The target is DNA polymerase beta subunit, possibly just one domain of it: MTKLSISNSDKKILEQILSKYPYRFYAYGSRTKGTARKYSDLDLCYQEEIPSYVLIEIKKDLEESNLPFIVELVNWKYMRPTFQKMIKKDLLPLS

The starting nanobody, numbered sequentially along its chain: QVQLQESGGGLVQAGGSLRLSCAASGTTVSNHASGWYRQAPGKEREFVAAILRSGGTAYADSVKGRFTISRDNAKNTVYLQMNSLKPEDTAVYYCAVRELGEDGSTSRLYWGQGTQVTVSS

Predicted structure:
């Protein structure tokens, strides 16, 4: 089973932030593949059309947190289809 | 175990109103983000409204000004007041609640079974 490559304390910070919002989030990229370095970005995507001012609030919470890496937050529907196919099997739900 | 039960759906004429209820058990709505989603035949489930853990509210553009999400902590229930209903609002409406697990490192979005809303022209 794919595991998210972040420390338990960082996982708690992340989930405390995401739990403020009733949306589905998925991880992908290096932190789901065992190739992440300590400061590698955490790549997240969502599939809903989150209202823009809520999305700004989520990004602000992530930026202002004590997480030691950048969290990239991308709408799945705007990813290129070839990229979607490449990562679909490796998406890790955070909800 | 978290369980969510929607009610209040039905058939209504365009321009009418309905109030949906989502009764929660196995969790409390007061400390959790809650939302309403809907799914029309042949379409993906889409976001309708949220009440964030902070108490702030958010709405999809298609329902803003017509729908109001609220919660009653004493009754452990989330509501969606739907006014000025249009045929395009016809869908199964689902309640969702995001709960943070006891260890703080996992959260889950729980879903109800849905309630049908049909708006006739």
């Amino acid at each position: 089973m794919t595991k998210l490559s972040i420390s338990n304390s960082d996982k708690k910070i992340l989930e405390q932030i995401l739990s403020k919002y009733p949306y589905r989030f998925y991880a992908y990229g290096s932190r789901t593949k065992g190739t992440a370095r300590k400061y590698s970005d955490l790549d997240l995507c969502y599939q809903e059309e989150i209202p823009s001012y809520v999305l700004i609030e989520i990004k602000k919470d992530l930026e202002e947190s004590n997480l030691p890496f950048i969290v990239e937050l991308v709408n799945w529907k705007y990813m290129r289809p070839t990229f979607q196919k490449m990562i679909k099997k490796d998406l890790l739900p955070l909800s | 175990q978290v369980q969510l039960q929607e009610s209040g759906g039905g058939l209504v004429q365009a321009g009418g109103s309905l109030r949906l209820s989502c009764a929660a058990s196995g969790t409390t709505v007061s400390n959790h983000a809650s939302g309403w989603y809907r799914q029309a035949p042949g379409k993906e489930r889409e976001f309708v409204a949220a009440i964030l853990r902070s108490g702030g509210t958010a709405y999809a553009d298609s329902v803003k000004g017509r729908f109001t999400i609220s919660r009653d902590n004493a009754k452990n229930t989330v509501y969606l007041q739907m006014n000025s209903l249009k045929p395009e609002d016809t869908a199964v409406y689902y309640c969702a609640v995001r709960e943070l697990g006891e260890d703080g490192s996992t959260s889950r979005l729980y879903w109800g079974q849905g309630t049908q809303v049909t708006v006739s022209s």

All structures and outcomes here are computed, with a model's score for the interface standing in for binding measurements.

## Mutant 1

The binder's Thr106, in CDR3, only grazes the target's Lys11 and Glu15. What does T106R do?

It ranks far worse than the baseline, the best design so far, and has no reliable pose. Arginine could pair with the glutamate, but may be too long here or repelled by the lysine.

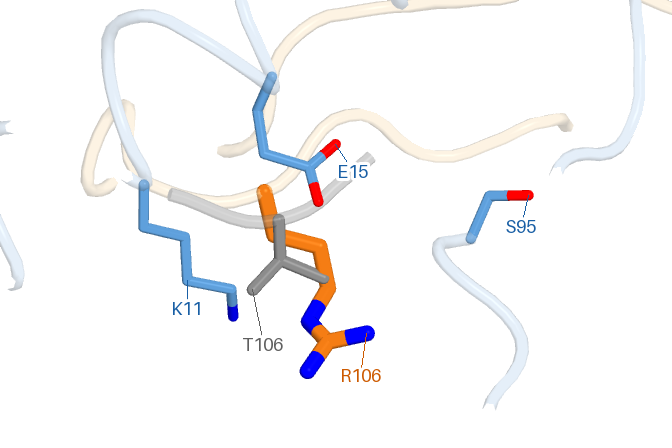
T106R near target Lys11, Glu15 and Ser95, with the old side chain gray, the new one orange and the target's residues blue. Here and below, any dashes link polar atoms that lie close in one sampled model; the text follows the consensus of the predictions, so the two can differ.

## Mutant 2

Leu109 in CDR3 rests against the target's Pro22 and Arg24. How does L109W compare?

It comes out far behind in the prediction, with no dependable placement. Tryptophan's rigid double ring probably overfills the space that leucine occupies.

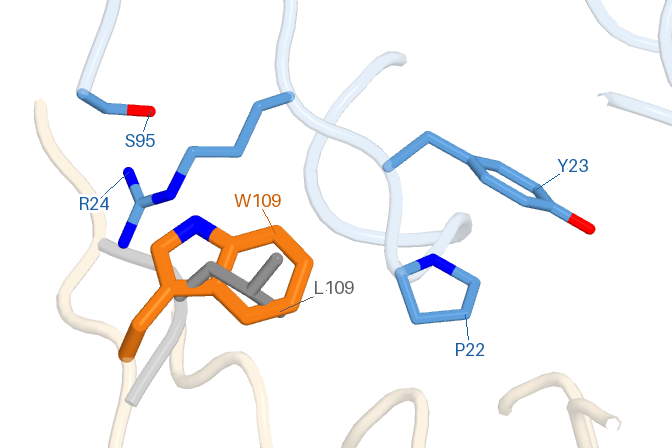
L109W with target Pro22, Tyr23 and Arg24.

## Mutant 3

What happens when T106M puts an uncharged side chain at Thr106, on the fringe of target Lys11 and Glu15?

This mutant is far inferior by the score, and its pose is uncertain. Methionine and arginine are both long, so size is a likelier problem than charge alone.

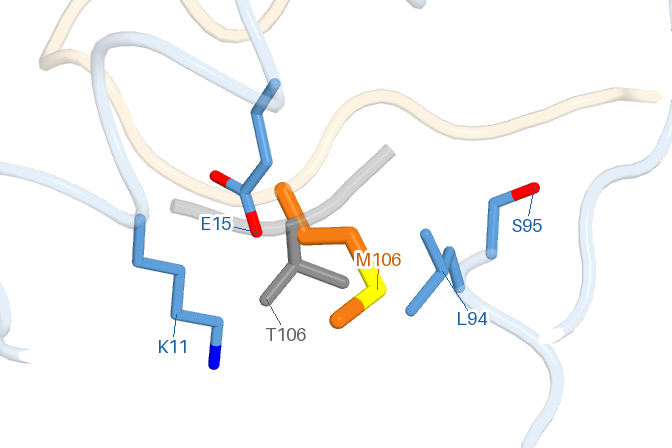
T106M with target Lys11, Glu15 and Leu94.

## Mutant 4

Arg98 in CDR3 forms a salt bridge with target Glu15, hydrogen-bonds to the backbone of Leu18, Tyr23 and Leu94, and contacts Leu18 and Ser19. Where does R98H rank?

It ranks much worse, and the model cannot place it with confidence. Histidine, shorter and mostly neutral, probably cannot reach the same backbone oxygens.

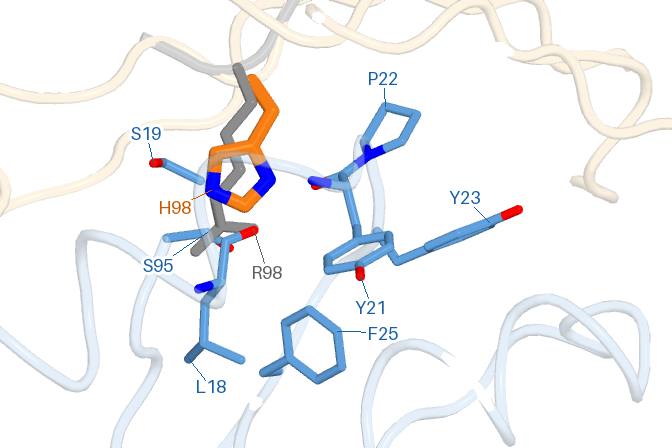
R98H laid on the baseline pose, near target Leu18, Ser19 and Tyr23.

## Mutant 5

Ala33 in CDR1 lies against the target's Tyr21 and Pro22. What follows from A33W?

The prediction puts it far behind, without a trustworthy pose. A methyl group already reaches this target loop, so a large ring likely collides with it.

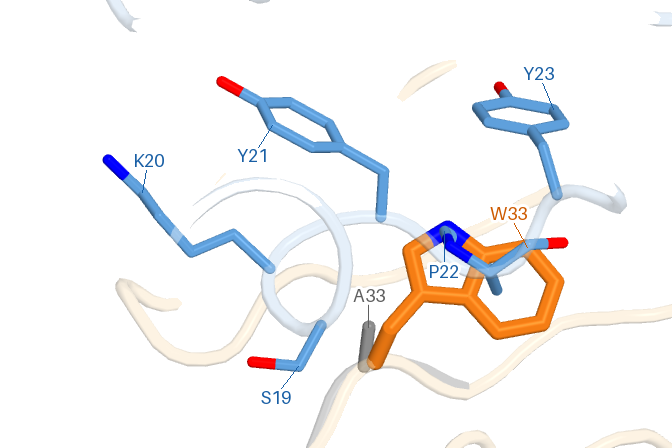
A33W laid on the baseline pose, near target Tyr21 and Pro22.

## Mutant 6

Arg53 in CDR2 hydrogen-bonds to target Ser19 and meets Lys20 through both packing and a backbone-to-backbone hydrogen bond. How does R53L fare?

It is superior by the score and becomes the baseline. Leu53 gives up the Ser19 bond but keeps both Lys20 contacts. Leucine may suit the lysine's hydrocarbon stem while removing a nearby like charge.

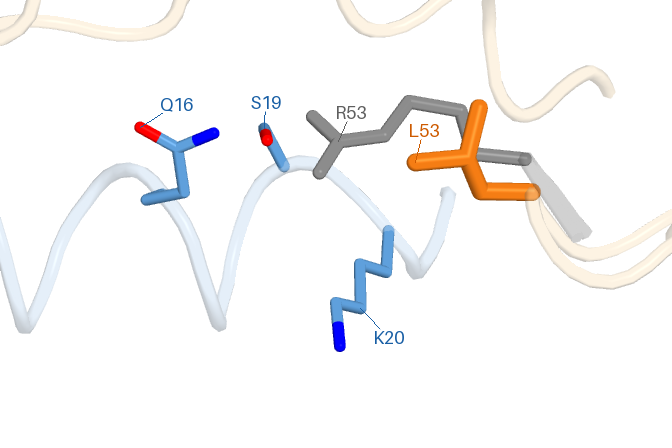
R53L with target Gln16, Ser19 and Lys20.

## Mutant 7

Leu52 in CDR2 nestles against the target's Tyr21 and Val54. What is the effect of L52R?

The mutant ranks far worse and has no convincing pose. Arginine presumably brings too much length, as well as a charge, into a snug nonpolar patch.

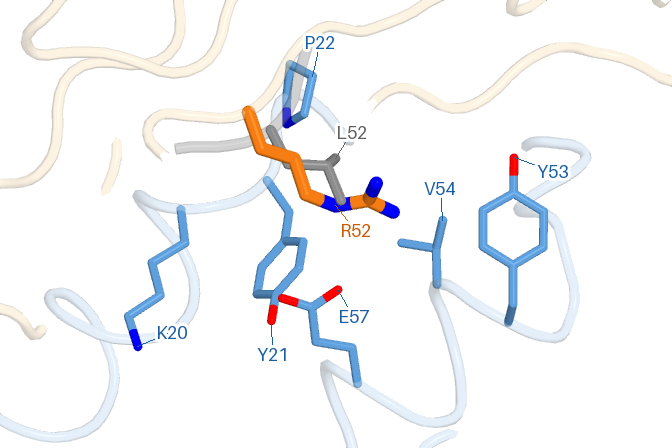
L52R laid on the baseline pose, near target Tyr21 and Val54.

## Mutant 8

In CDR3, Arg98 bonds to target Glu15 and three backbone sites, Leu100 contacts Glu15, Gln16 and Ser19, and Thr106 skims Lys11 and Glu15. What do R98K, L100S and T106G do together?

They rank about level with the baseline, which stays. Lys98 lacks the salt bridge but bonds to the backbone of target Leu18, Tyr21 and Tyr23, suggesting that a long, positive donor is what counts. Ser100 has no stable contact, and Gly106 just brushes Glu15. The binder's Leu109 gains packing, while its Thr57, Ala58 and Asp61 lose contacts.

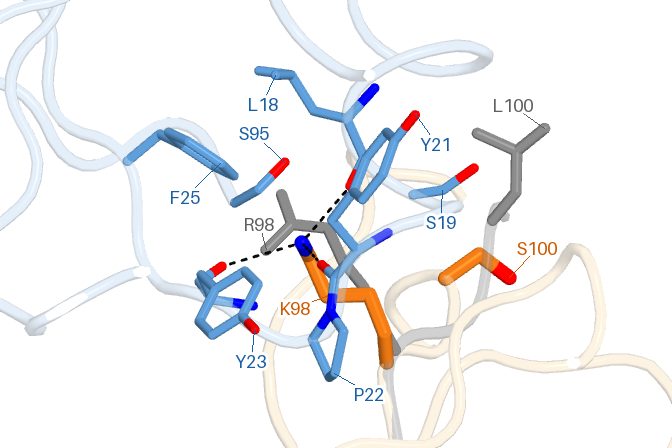
R98K and L100S with target Leu18, Tyr21 and Tyr23.

## Mutant 9

The binder's Ala33 contacts target Lys20, Tyr21 and Pro22, Leu53 holds Lys20, and Thr106 grazes Lys11 and Glu15. How does combining A33D, L53D and T106R turn out?

It is far inferior by the score, with no reliable pose. T106R alone causes a large drop, so the aspartates cannot be judged separately.

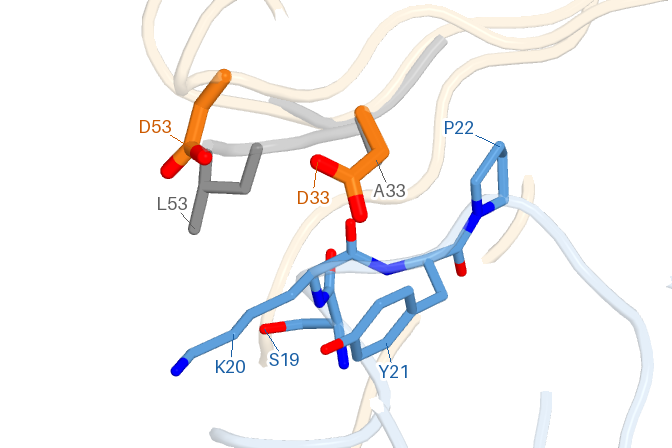
A33D and L53D laid on the baseline pose, near target Lys20, Tyr21 and Pro22.

## Mutant 10

Gly35 in CDR1 makes only faint contact with the target's Pro22. What comes of G35Y?

It comes out far behind in the prediction, its placement unresolved. Having no side chain here probably leaves room for the proline, which tyrosine would crowd.

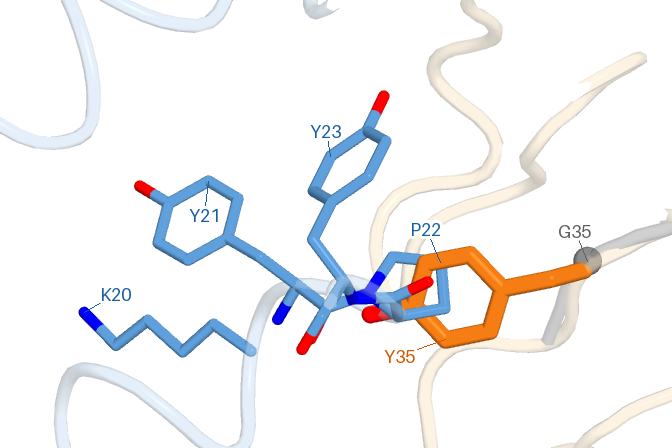
G35Y laid on the baseline pose, near target Pro22 and Tyr23.

## Mutant 11

In CDR2, Thr57 bonds through its backbone to target Tyr53, and Tyr59 brushes Pro51 and Tyr53. The binder's Leu100 contacts target Glu15, Gln16 and Ser19. How do T57I, Y59M and L100I compare?

Together they rank worse. Ile57 and Met59 keep the old contacts, but Ile100 loses target Ser19, and the binder's Asp61 loses its backbone bond to target Glu49. No single substitution can be blamed.

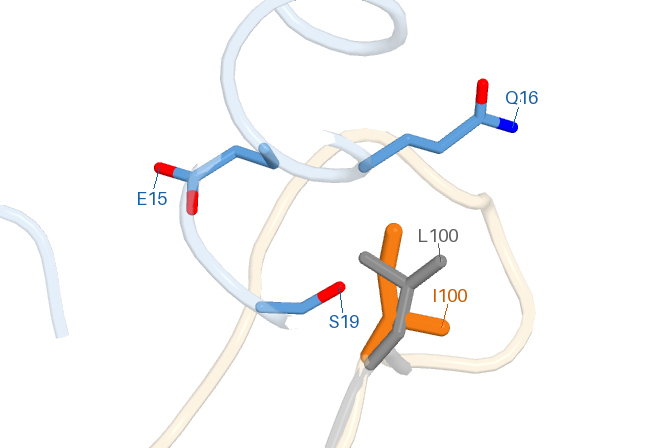
L100I with target Glu15, Gln16 and Ser19.

## Mutant 12

Ala58 in CDR2 sits against the target's Pro51 and Tyr53. What does A58Y bring?

By the score it is much inferior, and no pose is dependable. The surfaces likely approach too closely here to admit an aromatic ring.

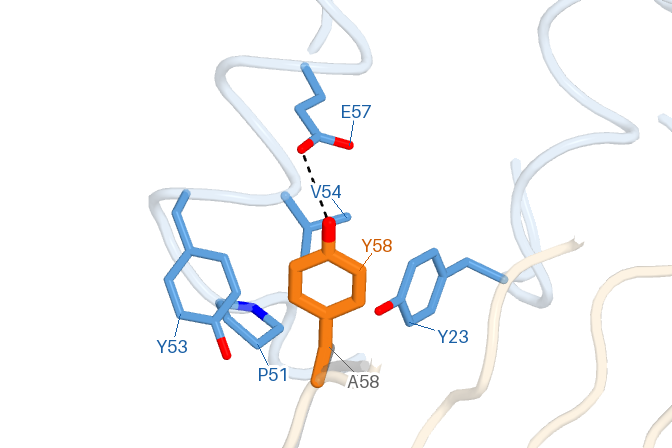
A58Y with target Pro51, Tyr53 and Val54.

## Mutant 13

How does L52W, a nonpolar substitution, affect the binder's contact between Leu52 and target Tyr21 and Val54?

The mutant ranks far worse and cannot be placed reliably. With arginine also doing poorly, this patch seems to limit size as well as favoring nonpolar groups.

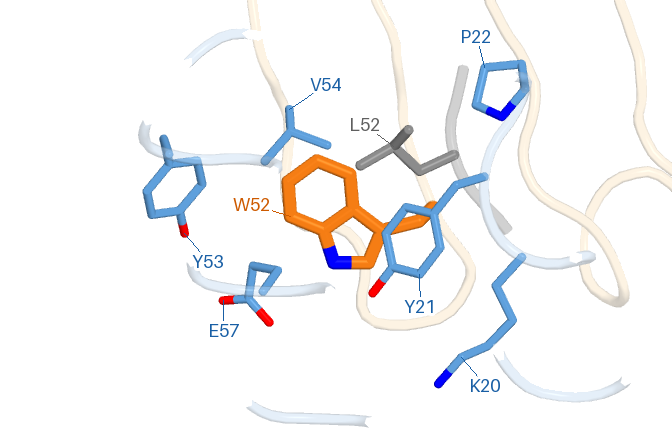
L52W with target Tyr21, Pro22 and Val54.

## Mutant 14

Ser34 in CDR1 has only a glancing contact with target Pro22. Where does S34F land?

It comes out behind in the prediction. Phe34 still hardly meets Pro22, and although the binder's Leu109 gains packing on target Arg24, its Leu53 loses the backbone bond to Lys20. The large ring may displace neighboring binder loops.

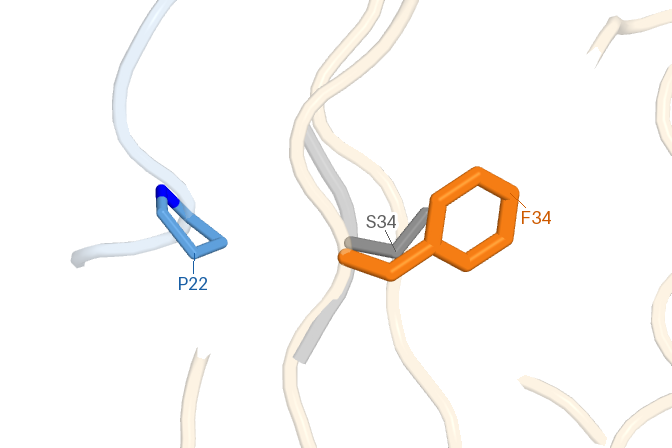
S34F with target Pro22.

## Mutant 15

The binder's Thr57 reaches target Tyr53 through a backbone hydrogen bond. What does T57L do on its own?

It ranks better and is carried forward. Leu57 keeps that bond. The binder's Ala58 loses its contact with target Pro51, and its Asp61 loses both a backbone bond and a like-charge approach to Glu49. Easing that repulsion may help, but the contacts give no clear explanation.

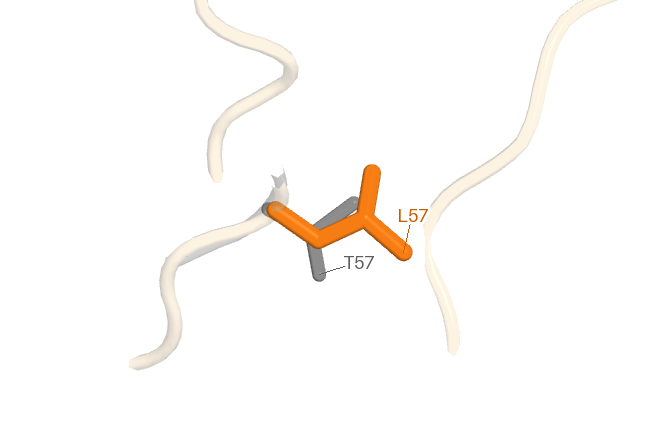
T57L, with no target residue near enough to draw.

## Mutant 16

In CDR2, Leu53 holds target Lys20, Ser54 grazes Glu57, and Tyr59 skims Pro51 and Tyr53. What results from L53F, S54I and Y59R?

The trio falls far behind in the prediction, leaving no credible pose. Added bulk or the new charge could be responsible, but their effects cannot be separated.

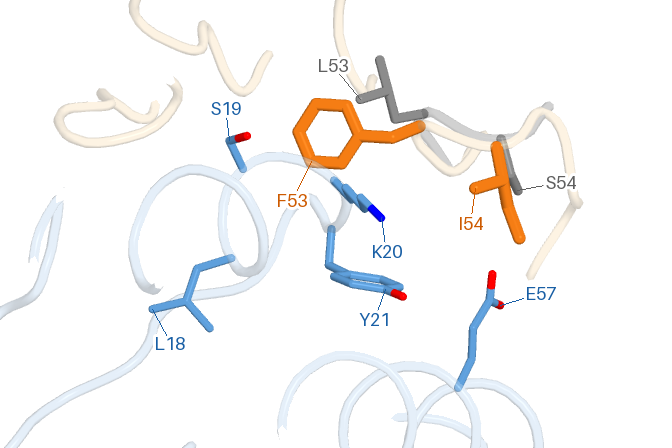
L53F and S54I laid on the baseline pose, near target Lys20, Tyr21 and Glu57.

## Mutant 17

The binder's Thr106 lightly touches target Lys11 and Glu15. How does T106S rank?

It is roughly even by the score, so the baseline stands. Ser106 just brushes Glu15. This position appears to contribute little as long as it stays small.

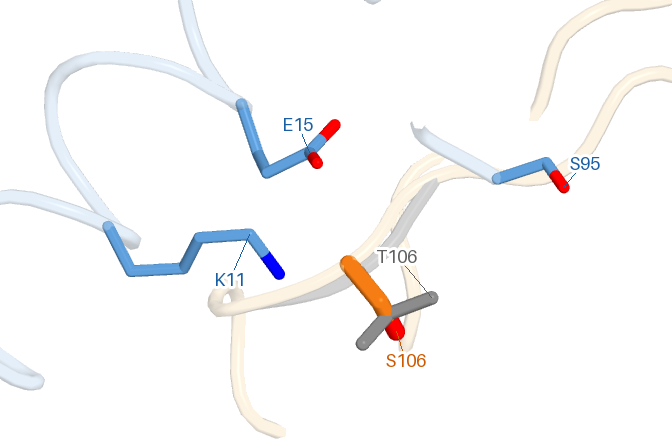
T106S with target Lys11, Glu15 and Ser95.

## Mutant 18

The binder's Ser34 grazes target Pro22, while in CDR3 Gly101 has no lasting contact and Arg108 skims target Ser95. What do S34V, G101S and R108K do?

They come out ahead in the prediction, and all three enter the baseline. Lys108 now packs against Ser95, whereas Val34 and Ser101 add no contacts. The closer fit may help, as might steadier loops, but no substitution can be credited individually.

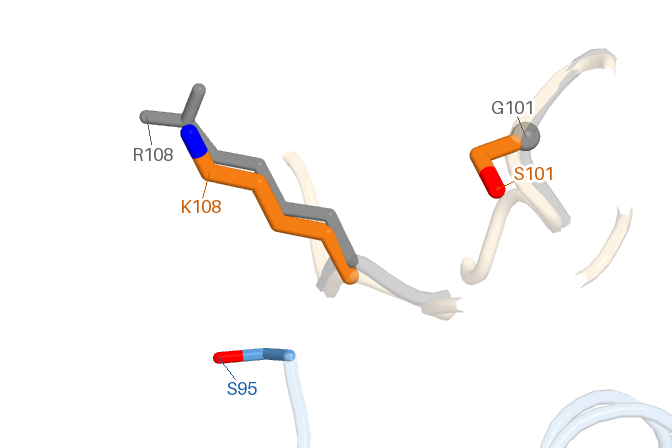
R108K and G101S with target Ser95.

## Mutant 19

Asn31 in CDR1 and Gly56 in CDR2 have no regular target contact, and Thr106 grazes target Lys11 and Glu15. How do N31T, G56K and T106S fare?

They rank about the same and are not kept. Lys56 forms a salt bridge with target Glu57, while the other two positions' contacts are unchanged. An exposed ion pair may gain little over contact with water.

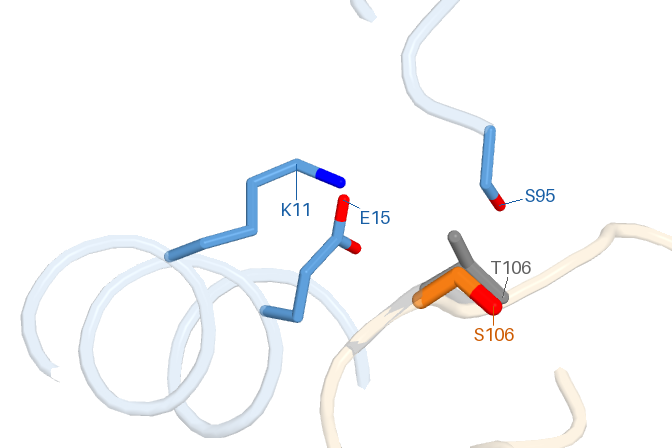
T106S with target Lys11, Glu15 and Ser95.

## The resulting design

The best design is mutant 18, which carries S34V, R53L, T57L, G101S and R108K and ranks far better than the start, with a confidently predicted interface.

Its sequence is: QVQLQESGGGLVQAGGSLRLSCAASGTTVSNHAVGWYRQAPGKEREFVAAILLSGGLAYADSVKGRFTISRDNAKNTVYLQMNSLKPEDTAVYYCAVRELSEDGSTSKLYWGQGTQVTVSS

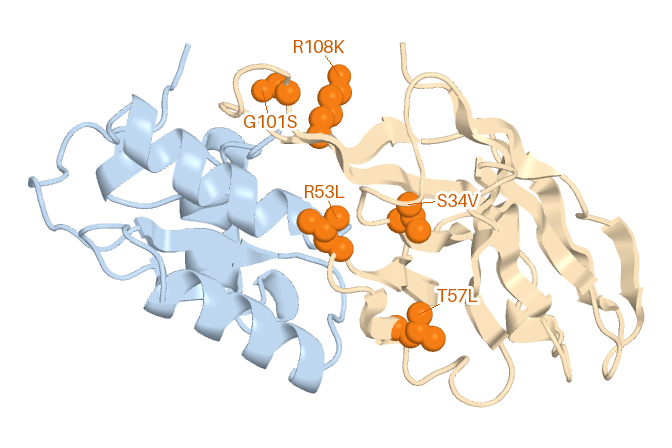
The whole final complex, with the target pale blue, the binder pale orange and side chains that differ from the start as orange spheres.

## What the target wants

The predictions favor a close fit around the target's loop from Tyr21 to Arg24. That means small binder residues at 33 and 35, and leucine-sized nonpolar ones at 52 and 109. The framework's Tyr37 and Phe47, never varied, contact this loop and target Glu48.

Binder position 98 appears to need a long, positive hydrogen-bond donor for the target's backbone. Arginine serves, and lysine is tolerated in one combination. Along the neighboring target helix, the binder's Leu100 packs and Ser105 and Ser107 supply hydrogen bonds, while 106 is best kept small.

In CDR2, the predictions favor leucine at 53 and 57, whose backbones bond to target Lys20 and Tyr53, and alanine over tyrosine at 58. Val34, Ser101 and Lys108 are supported only as a set.

The main things to avoid are large rings at binder positions 33, 34, 35, 52, 58 and 109, arginine at 52, histidine at 98 and long side chains at 106. Keeping the existing close fit matters more to predicted binding than adding bulk.